Q: The target is a domain from a bacterial fatty acid kinase subunit A-like protein: MRRYVLEFVLDTHNASLETIRNSLVEFGDCLQISRINQETAGDSESFKIQIQTEEPTAIFDICSEFGRIKSVKINENGG

The starting nanobody is: EVQLVESGGGLVQAGGSLGLSCSASGLTSSIVFTGWYRQAPGKQREFVARIFKSGVTRYADTVKGRFTISRDNAKNTVYLQMNSLKPEDTAVYYCSSTTPQGGEYWGQGTLVTVSS

Predicted complex (target, then binder):
């Protein structure tokens, strides 16, 4: 299986960081989730997500249930 | 509000098969994933399998290759097909559904006993 380094932004209205982490942790390694500065309005949150995975489609399918995926960078591993 | 009801538990011989069902009612449109967990007497509850709204699945290593989780959206029902059962699979099996906010709904559980 090819291994990918994924980096993207997830804009969500009502998903918690813990739920996002728990949904993704079994699909890859080096999972990092950080909150991006959000606008002052309401419940909207944006998360920067980085993960190394052999299953990039699964990551995106799961995340689409939480919100809108933006700013996608996908690198195959150097080899 | 979501209500979950498990069914299909019972007594089965080692090496046999059993199918569990988890029927959901209420406002199910907000559920991100549904999973099966089990708890044997005197032990902590452990993860068994999970299915996301997208259809992506995951399994605990101890059941991988033997158990299959699936969903029938028309019936709002999640299934756990258990094959090649072992005595160590004996437990109360619970289904649970999780919201994007991390809220959880739980069923009452169904007992599975695997005799040698």
């Amino acid at each position: 299986m090819r291994r990918y380094v994924l980096e993207f932004v997830l804009d969500t209205h009502n998903a918690s960081l813990e739920t996002i982490r728990n949904s993704l942790v079994e699909f890859g390694d080096c999972l990092q989730i950080s909150r991006i500065n959000q606008e002052t309005a309401g419940d909207s949150e944006s998360f920067k997500i980085q993960i190394q995975t052999e299953e990039p489609t699964a990551i995106f399918d799961i995340c689409s249930e939480f919100g809108r995926i933006k700013s996608v960078k996908i690198n195959e591993n150097g080899g | 509000e979501v209500q979950l009801v498990e069914s299909g538990g019972g007594l089965v011989q080692a090496g046999g098969s059993l199918g569990l069902s988890c029927s959901a009612s209420g406002l199910t449109s907000s559920i991100v994933f549904t999973g099966w967990y089990r708890q044997a007497p005197g032990k902590q509850r452990e993860f068994v399998a999970r299915i996301f709204k997208s259809g992506v699945t995951r399994y605990a290593d101890t059941v991988k290759g033997r158990f299959t989780i699936s969903r029938d959206n028309a019936k709002n029902t999640v299934y756990l097909q258990m094959n090649s059962l072992k005595p160590e699979d004996t437990a109360v099996y619970y289904c649970s559904s999780t919201t994007p906010q991390g809220g959880e709904y739980w069923g009452q559980g169904t007992l599975v006993t695997v005799s040698s």

Where do they meet?

A: On a largely helical face. Binder CDR2 covers target Phe27, Ala58 and Ile62, bordered by acidic Glu26, Asp61 and Glu65. CDR1 meets target Phe66, and CDR3 follows the stretch from Asn14 to Thr19. Structures and outcomes all come from prediction, with nothing measured at the bench. Numbering is sequential along each chain, edits are the binder's, and the reference is the best design so far.

Q: What does R50L do?

A: It underperforms in silico. Binder Arg50 in CDR2 grazes target Asn22 and Glu26, while the leucine mutant has no reliable placement. A hydrocarbon probably suits this polar edge poorly.

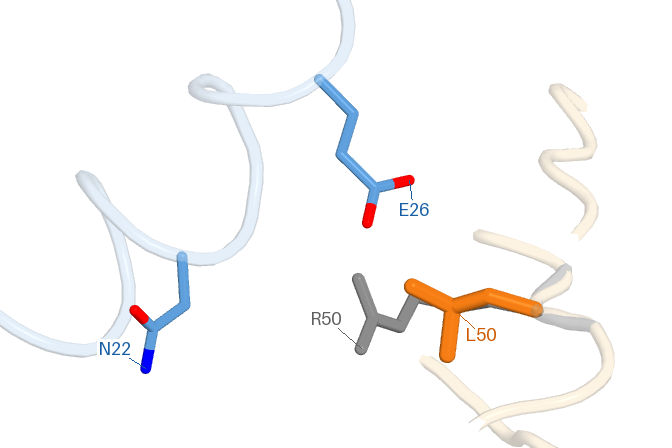
R50L overlaid on the reference pose near Asn22 and Glu26, with the old side chain gray, the new orange and target residues blue. In every panel, a dashed line is a polar contact in that particular model; the text counts only contacts that most of the models share.

Q: And F33Y with R58K?

A: This mutant ranks better and becomes the reference. In CDR1, Tyr33 brushes target Asn22 as well as Ser23, which phenylalanine already reached. In CDR2, Lys58 keeps arginine's hydrogen bond to the target's Glu26 backbone and its packing against Glu26 and Phe27, but loses the salt bridge to Glu55. Neither edit can be credited alone.

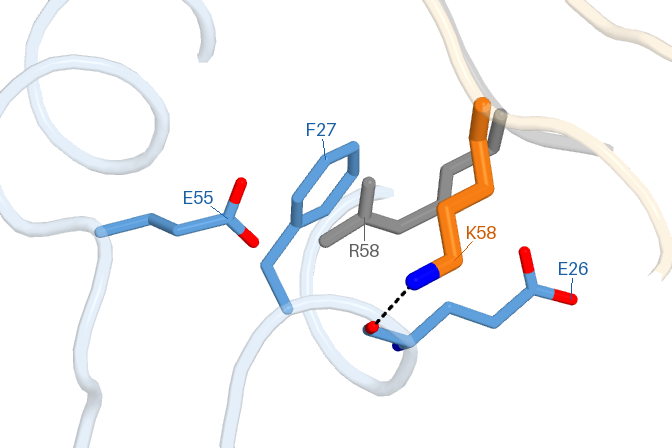
R58K with target Glu26, Phe27 and Glu55.

Q: How about K53R with K58H?

A: The modelled interaction gets much weaker. Binder Lys53 in CDR2 lies against target Glu65, bonding to it through its backbone, while Lys58 holds Glu26. The mutant cannot be placed reliably, and either edit could be responsible.

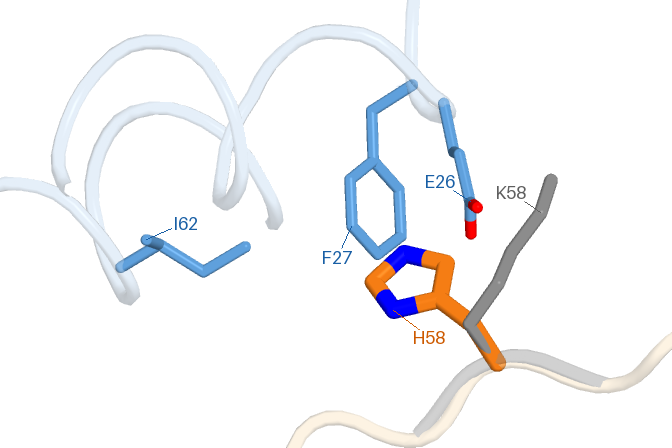
K58H overlaid on the reference pose beside target Glu26, Phe27 and Ile62.

Q: R50N together with K58D?

A: It is far inferior by the score, with no dependable pose. The reference's Arg50 forms a salt bridge with target Glu26. Asparagine cannot supply that charge, and Asp58 would plausibly repel the same glutamate.

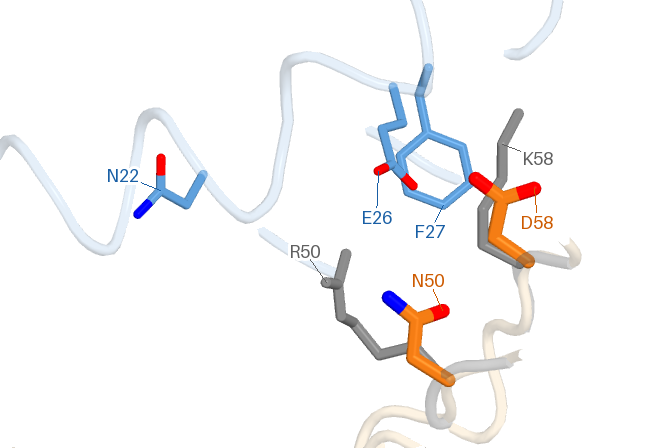
K58D and R50N overlaid on the reference pose near target Asn22, Glu26 and Phe27.

Q: What about F52Y?

A: It ranks worse. Tyrosine at this CDR2 position touches target Ser23, Phe27 and Ile62, as phenylalanine does. Elsewhere, binder Ser54 loses its packing with target Glu65, and Pro100 loses Ala15 and its hydrogen bond to Thr19. The hydroxyl may fit this greasy patch badly enough to shift the binder.

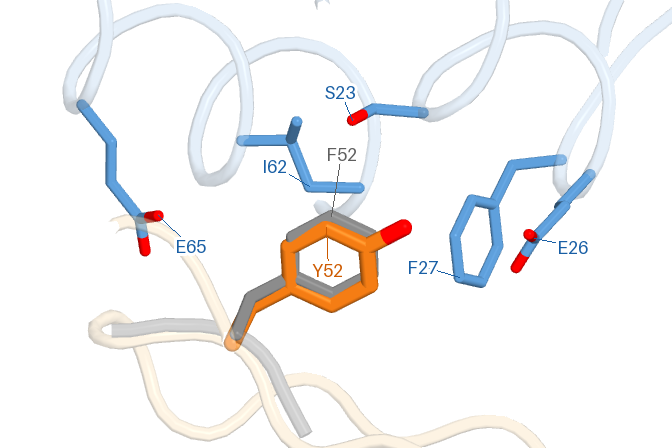
F52Y among target Ser23, Glu26, Phe27, Ile62 and Glu65.

Q: R50Y plus V56F?

A: The pair is computed to be strongly unfavorable, and the pose becomes uncertain. Tyrosine removes the salt bridge to target Glu26. Phenylalanine may also be too bulky where Val56, in CDR2, nestles against target Phe27, Ala58 and Ile62.

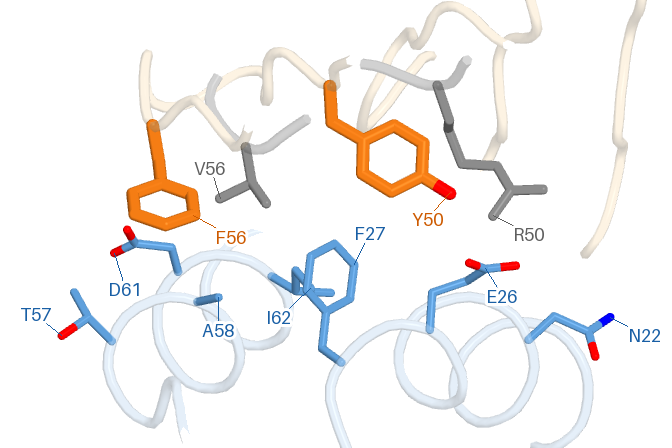
V56F and R50Y with target Asn22, Glu26, Phe27, Thr57, Ala58, Asp61 and Ile62.

Q: K53R with T98P?

A: This underperforms badly in silico, leaving no trustworthy pose. Arginine keeps the positive charge beside target Glu65. Binder Thr98 only skims target Thr19, but proline could distort the CDR3 backbone. The two effects are not separated here.

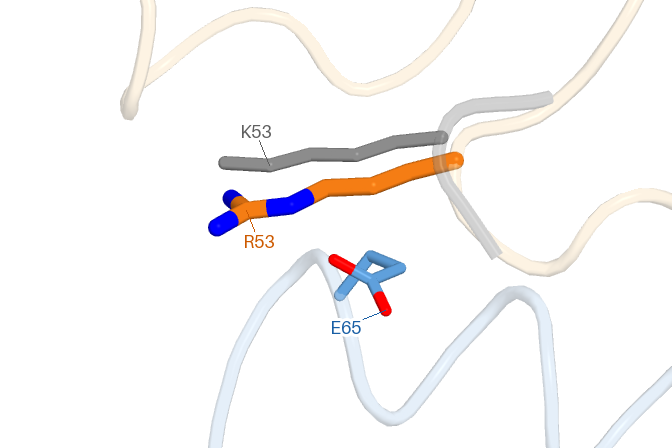
K53R beside target Glu65.

Q: What happens with V56D?

A: It ranks much worse and finds no settled position. Valine's hydrophobic contact with target Phe27, Ala58 and Ile62 would give way to a carboxylate, probably costly to bury, especially near the target's Asp61.

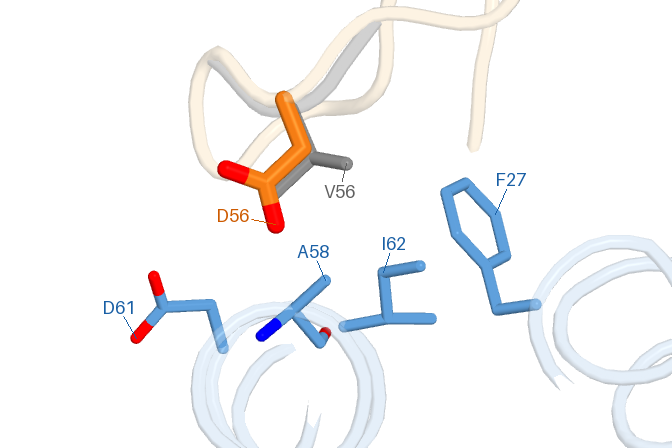
V56D overlaid on the reference pose by target Phe27, Ala58, Asp61 and Ile62.

Q: T57W and Q101Y?

A: The modelled interaction weakens. Binder Trp57, like threonine, hardly reaches target Phe27. In CDR3, Tyr101 still rests on target Asn14 but lacks glutamine's hydrogen bond to its backbone. Binder Ser54 and Pro100 also lose the same contacts as with F52Y, so the added bulk seems to buy nothing.

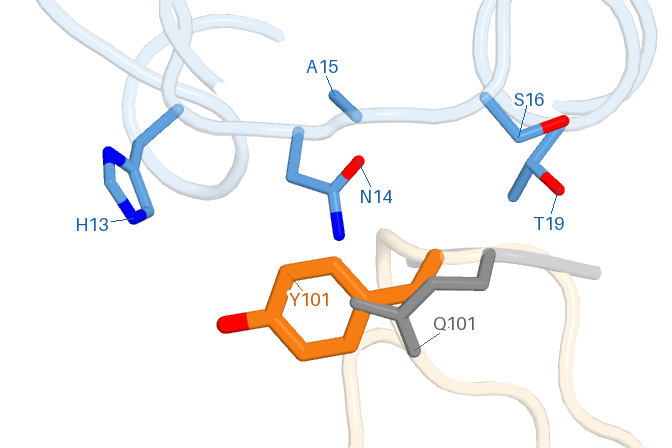
Q101Y with target His13, Asn14, Ala15, Ser16 and Thr19.

Q: K53D combined with P100S?

A: By the score it is far inferior, and its placement is unreliable. Aspartate would face target Glu65 with a like charge. Serine gives up the nonpolar ring that Pro100, in CDR3, sets against target Ala15 and Phe66. Either could hurt.

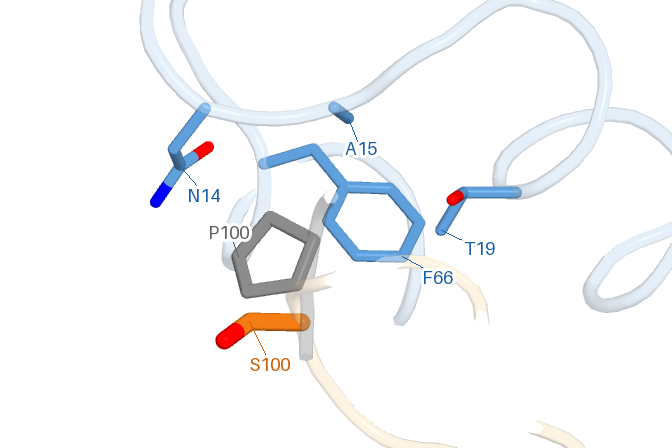
P100S with target Asn14, Ala15, Thr19 and Phe66.

Q: What of Y33D?

A: It is computed to be unfavorable. Tyrosine's light touch on target Asn22 and Ser23 disappears, and binder Pro100 trades target Phe66 for Asn14. The aromatic ring may help position the neighboring loop.

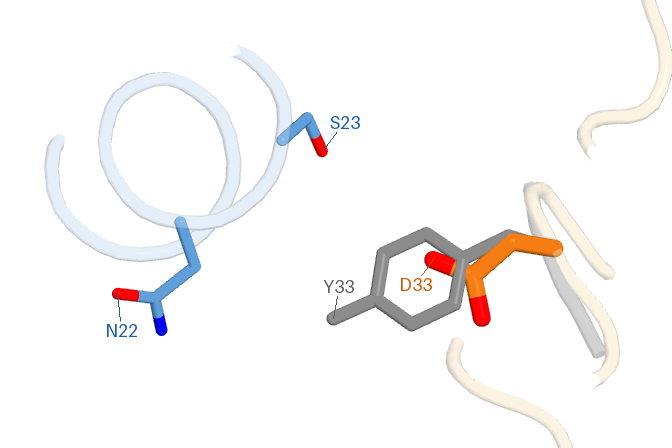
Y33D near target Asn22 and Ser23.

Q: T57S with T98M?

A: This mutant ranks far worse. Both positions stay marginal, near target Phe27 and Thr19 respectively. Binder Arg50 gains a hydrogen bond to the target's Asn22 backbone, while Pro100 again swaps Phe66 for Asn14. These small shifts do not explain so large a drop.

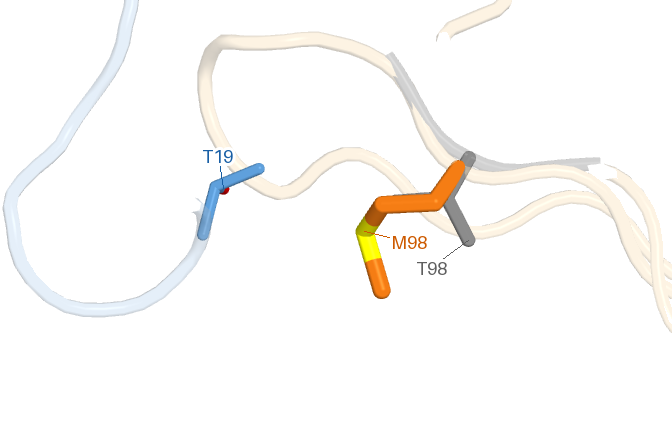
T98M beside target Thr19.

Q: How does F52I fare?

A: The modelled interaction becomes far weaker, with no credible pose. Isoleucine is hydrophobic too, but probably cannot span target Ser23, Phe27 and Ile62 as the flat ring does.

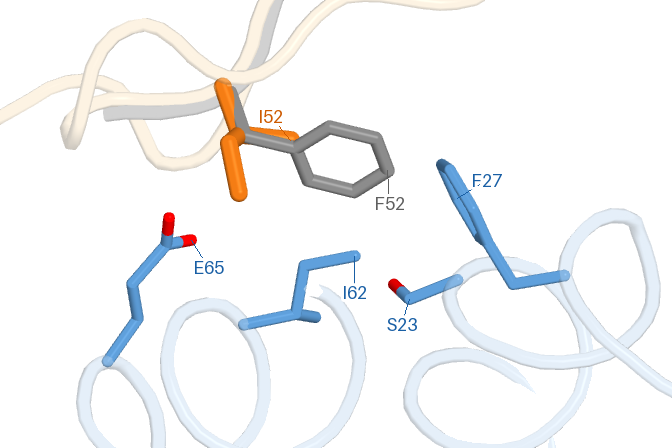
F52I overlaid on the reference pose among target Ser23, Phe27, Ile62 and Glu65.

Q: And F52L with S54N?

A: It underperforms heavily in silico and cannot be positioned with confidence. Leucine also removes the ring, while asparagine could disturb binder Ser54's fit against target Asp61 and its hydrogen bonds to Glu65. Their shares of the loss are unknown.

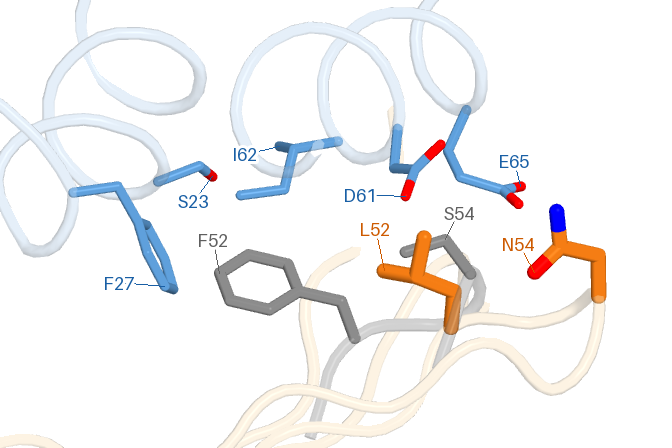
F52L and S54N with target Ser23, Phe27, Asp61, Ile62 and Glu65.

Q: What does P100L do?

A: It outperforms the reference by a wide margin in silico and replaces it. Like proline, leucine contacts target Ala15 and Phe66 and keeps a backbone-to-backbone hydrogen bond with Ser16. Yet binder residues 100 and 102 lose their hydrogen bonds to target Thr19, Gln101 loses its bond to Asn14, and Ser54 no longer packs against Glu65. Leucine may fill the hydrophobic space better, though the contacts alone do not explain the gain.

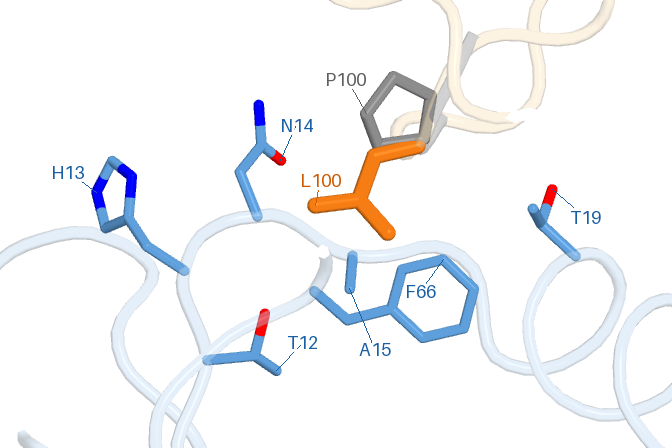
P100L with target Thr12, His13, Asn14, Ala15, Thr19 and Phe66.

Q: K58S with Q101E?

A: The mutant is superior by the score, and both edits carry forward. Ser58 hydrogen-bonds to target Glu26 itself, replacing lysine's bond to the backbone and its packing against Glu26 and Phe27. Glu101 settles against target Asn14, which glutamine now only grazed, and binder Arg50 gains a bond to the target's Asn22 backbone. Credit cannot be divided, but position 58 appears not to need a positive charge.

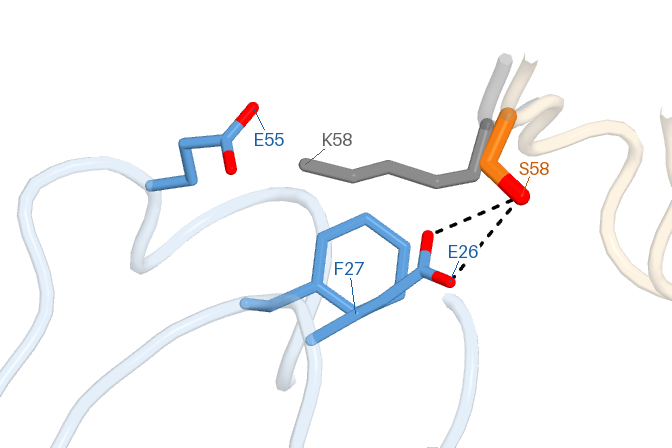
K58S with target Glu26, Phe27 and Glu55.

Q: What about V32D?

A: It is computed to be highly unfavorable. In CDR1, Asp32 keeps valine's contact with target Phe66 and adds a hydrogen bond to Ser23, while the CDR3 bonds to Thr19 return. However, binder Leu100 loses target Ala15, and Arg50 loses its bond to Asn22. Burying charge against Phe66 probably costs more than the new bonds repay.

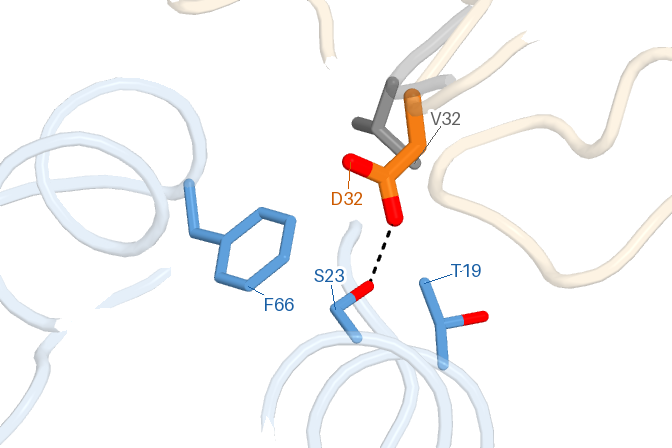
V32D with target Thr19, Ser23 and Phe66.

Q: T28V with K53R?

A: The ranking is essentially unchanged, so the reference stays. Binder position 28, in CDR1, makes no lasting target contact either way. Arg53 keeps lysine's packing against target Glu65 and adds a salt bridge, without evident benefit. This suggests that K53R's earlier partners caused those losses, although the reference differed then.

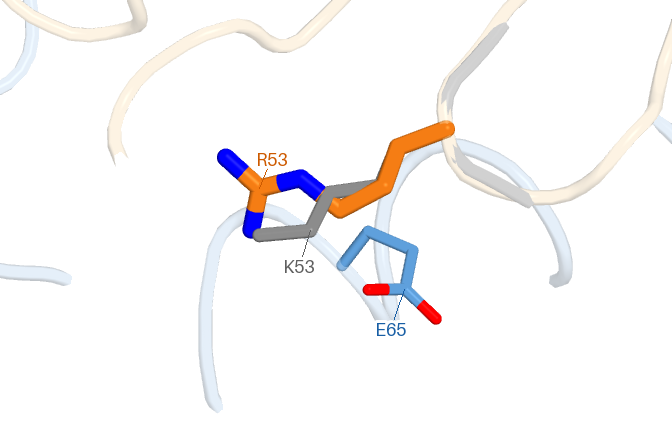
K53R next to target Glu65.

Q: Which design is best overall?

A: The one carrying F33Y, R58S, P100L and Q101E. It ranks far better than the start and has a confidently predicted interface: EVQLVESGGGLVQAGGSLGLSCSASGLTSSIVYTGWYRQAPGKQREFVARIFKSGVTSYADTVKGRFTISRDNAKNTVYLQMNSLKPEDTAVYYCSSTTLEGGEYWGQGTLVTVSS

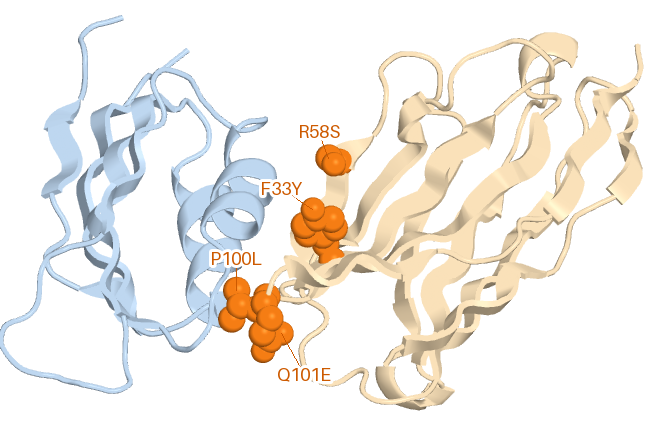
The final complex, target pale blue and binder pale orange, with side chains that differ from the start as orange spheres.

Q: What does this target want from a binder?

A: The predictions favor nonpolar side chains on its hydrophobic surface: Phe52 and compact Val56 against target Phe27 and Ile62, with Val32 and Leu100 against target Phe66. At the polar rim, they favor Arg50 and Ser58 toward target Glu26, lysine or arginine at 53 beside target Glu65, small Ser54 by target Asp61, and Glu101 against target Asn14, with an aromatic at binder position 33. Support for several rim choices comes only from paired edits.

They disfavor aspartate at binder positions 32, 33 and 56, replacing Phe52 even with close relatives, and removing Arg50's charge. Acids facing the target's glutamates also look risky. Extra hydrogen bonds or salt bridges do not by themselves improve predicted binding, and the hydrophobic fit appears to matter more.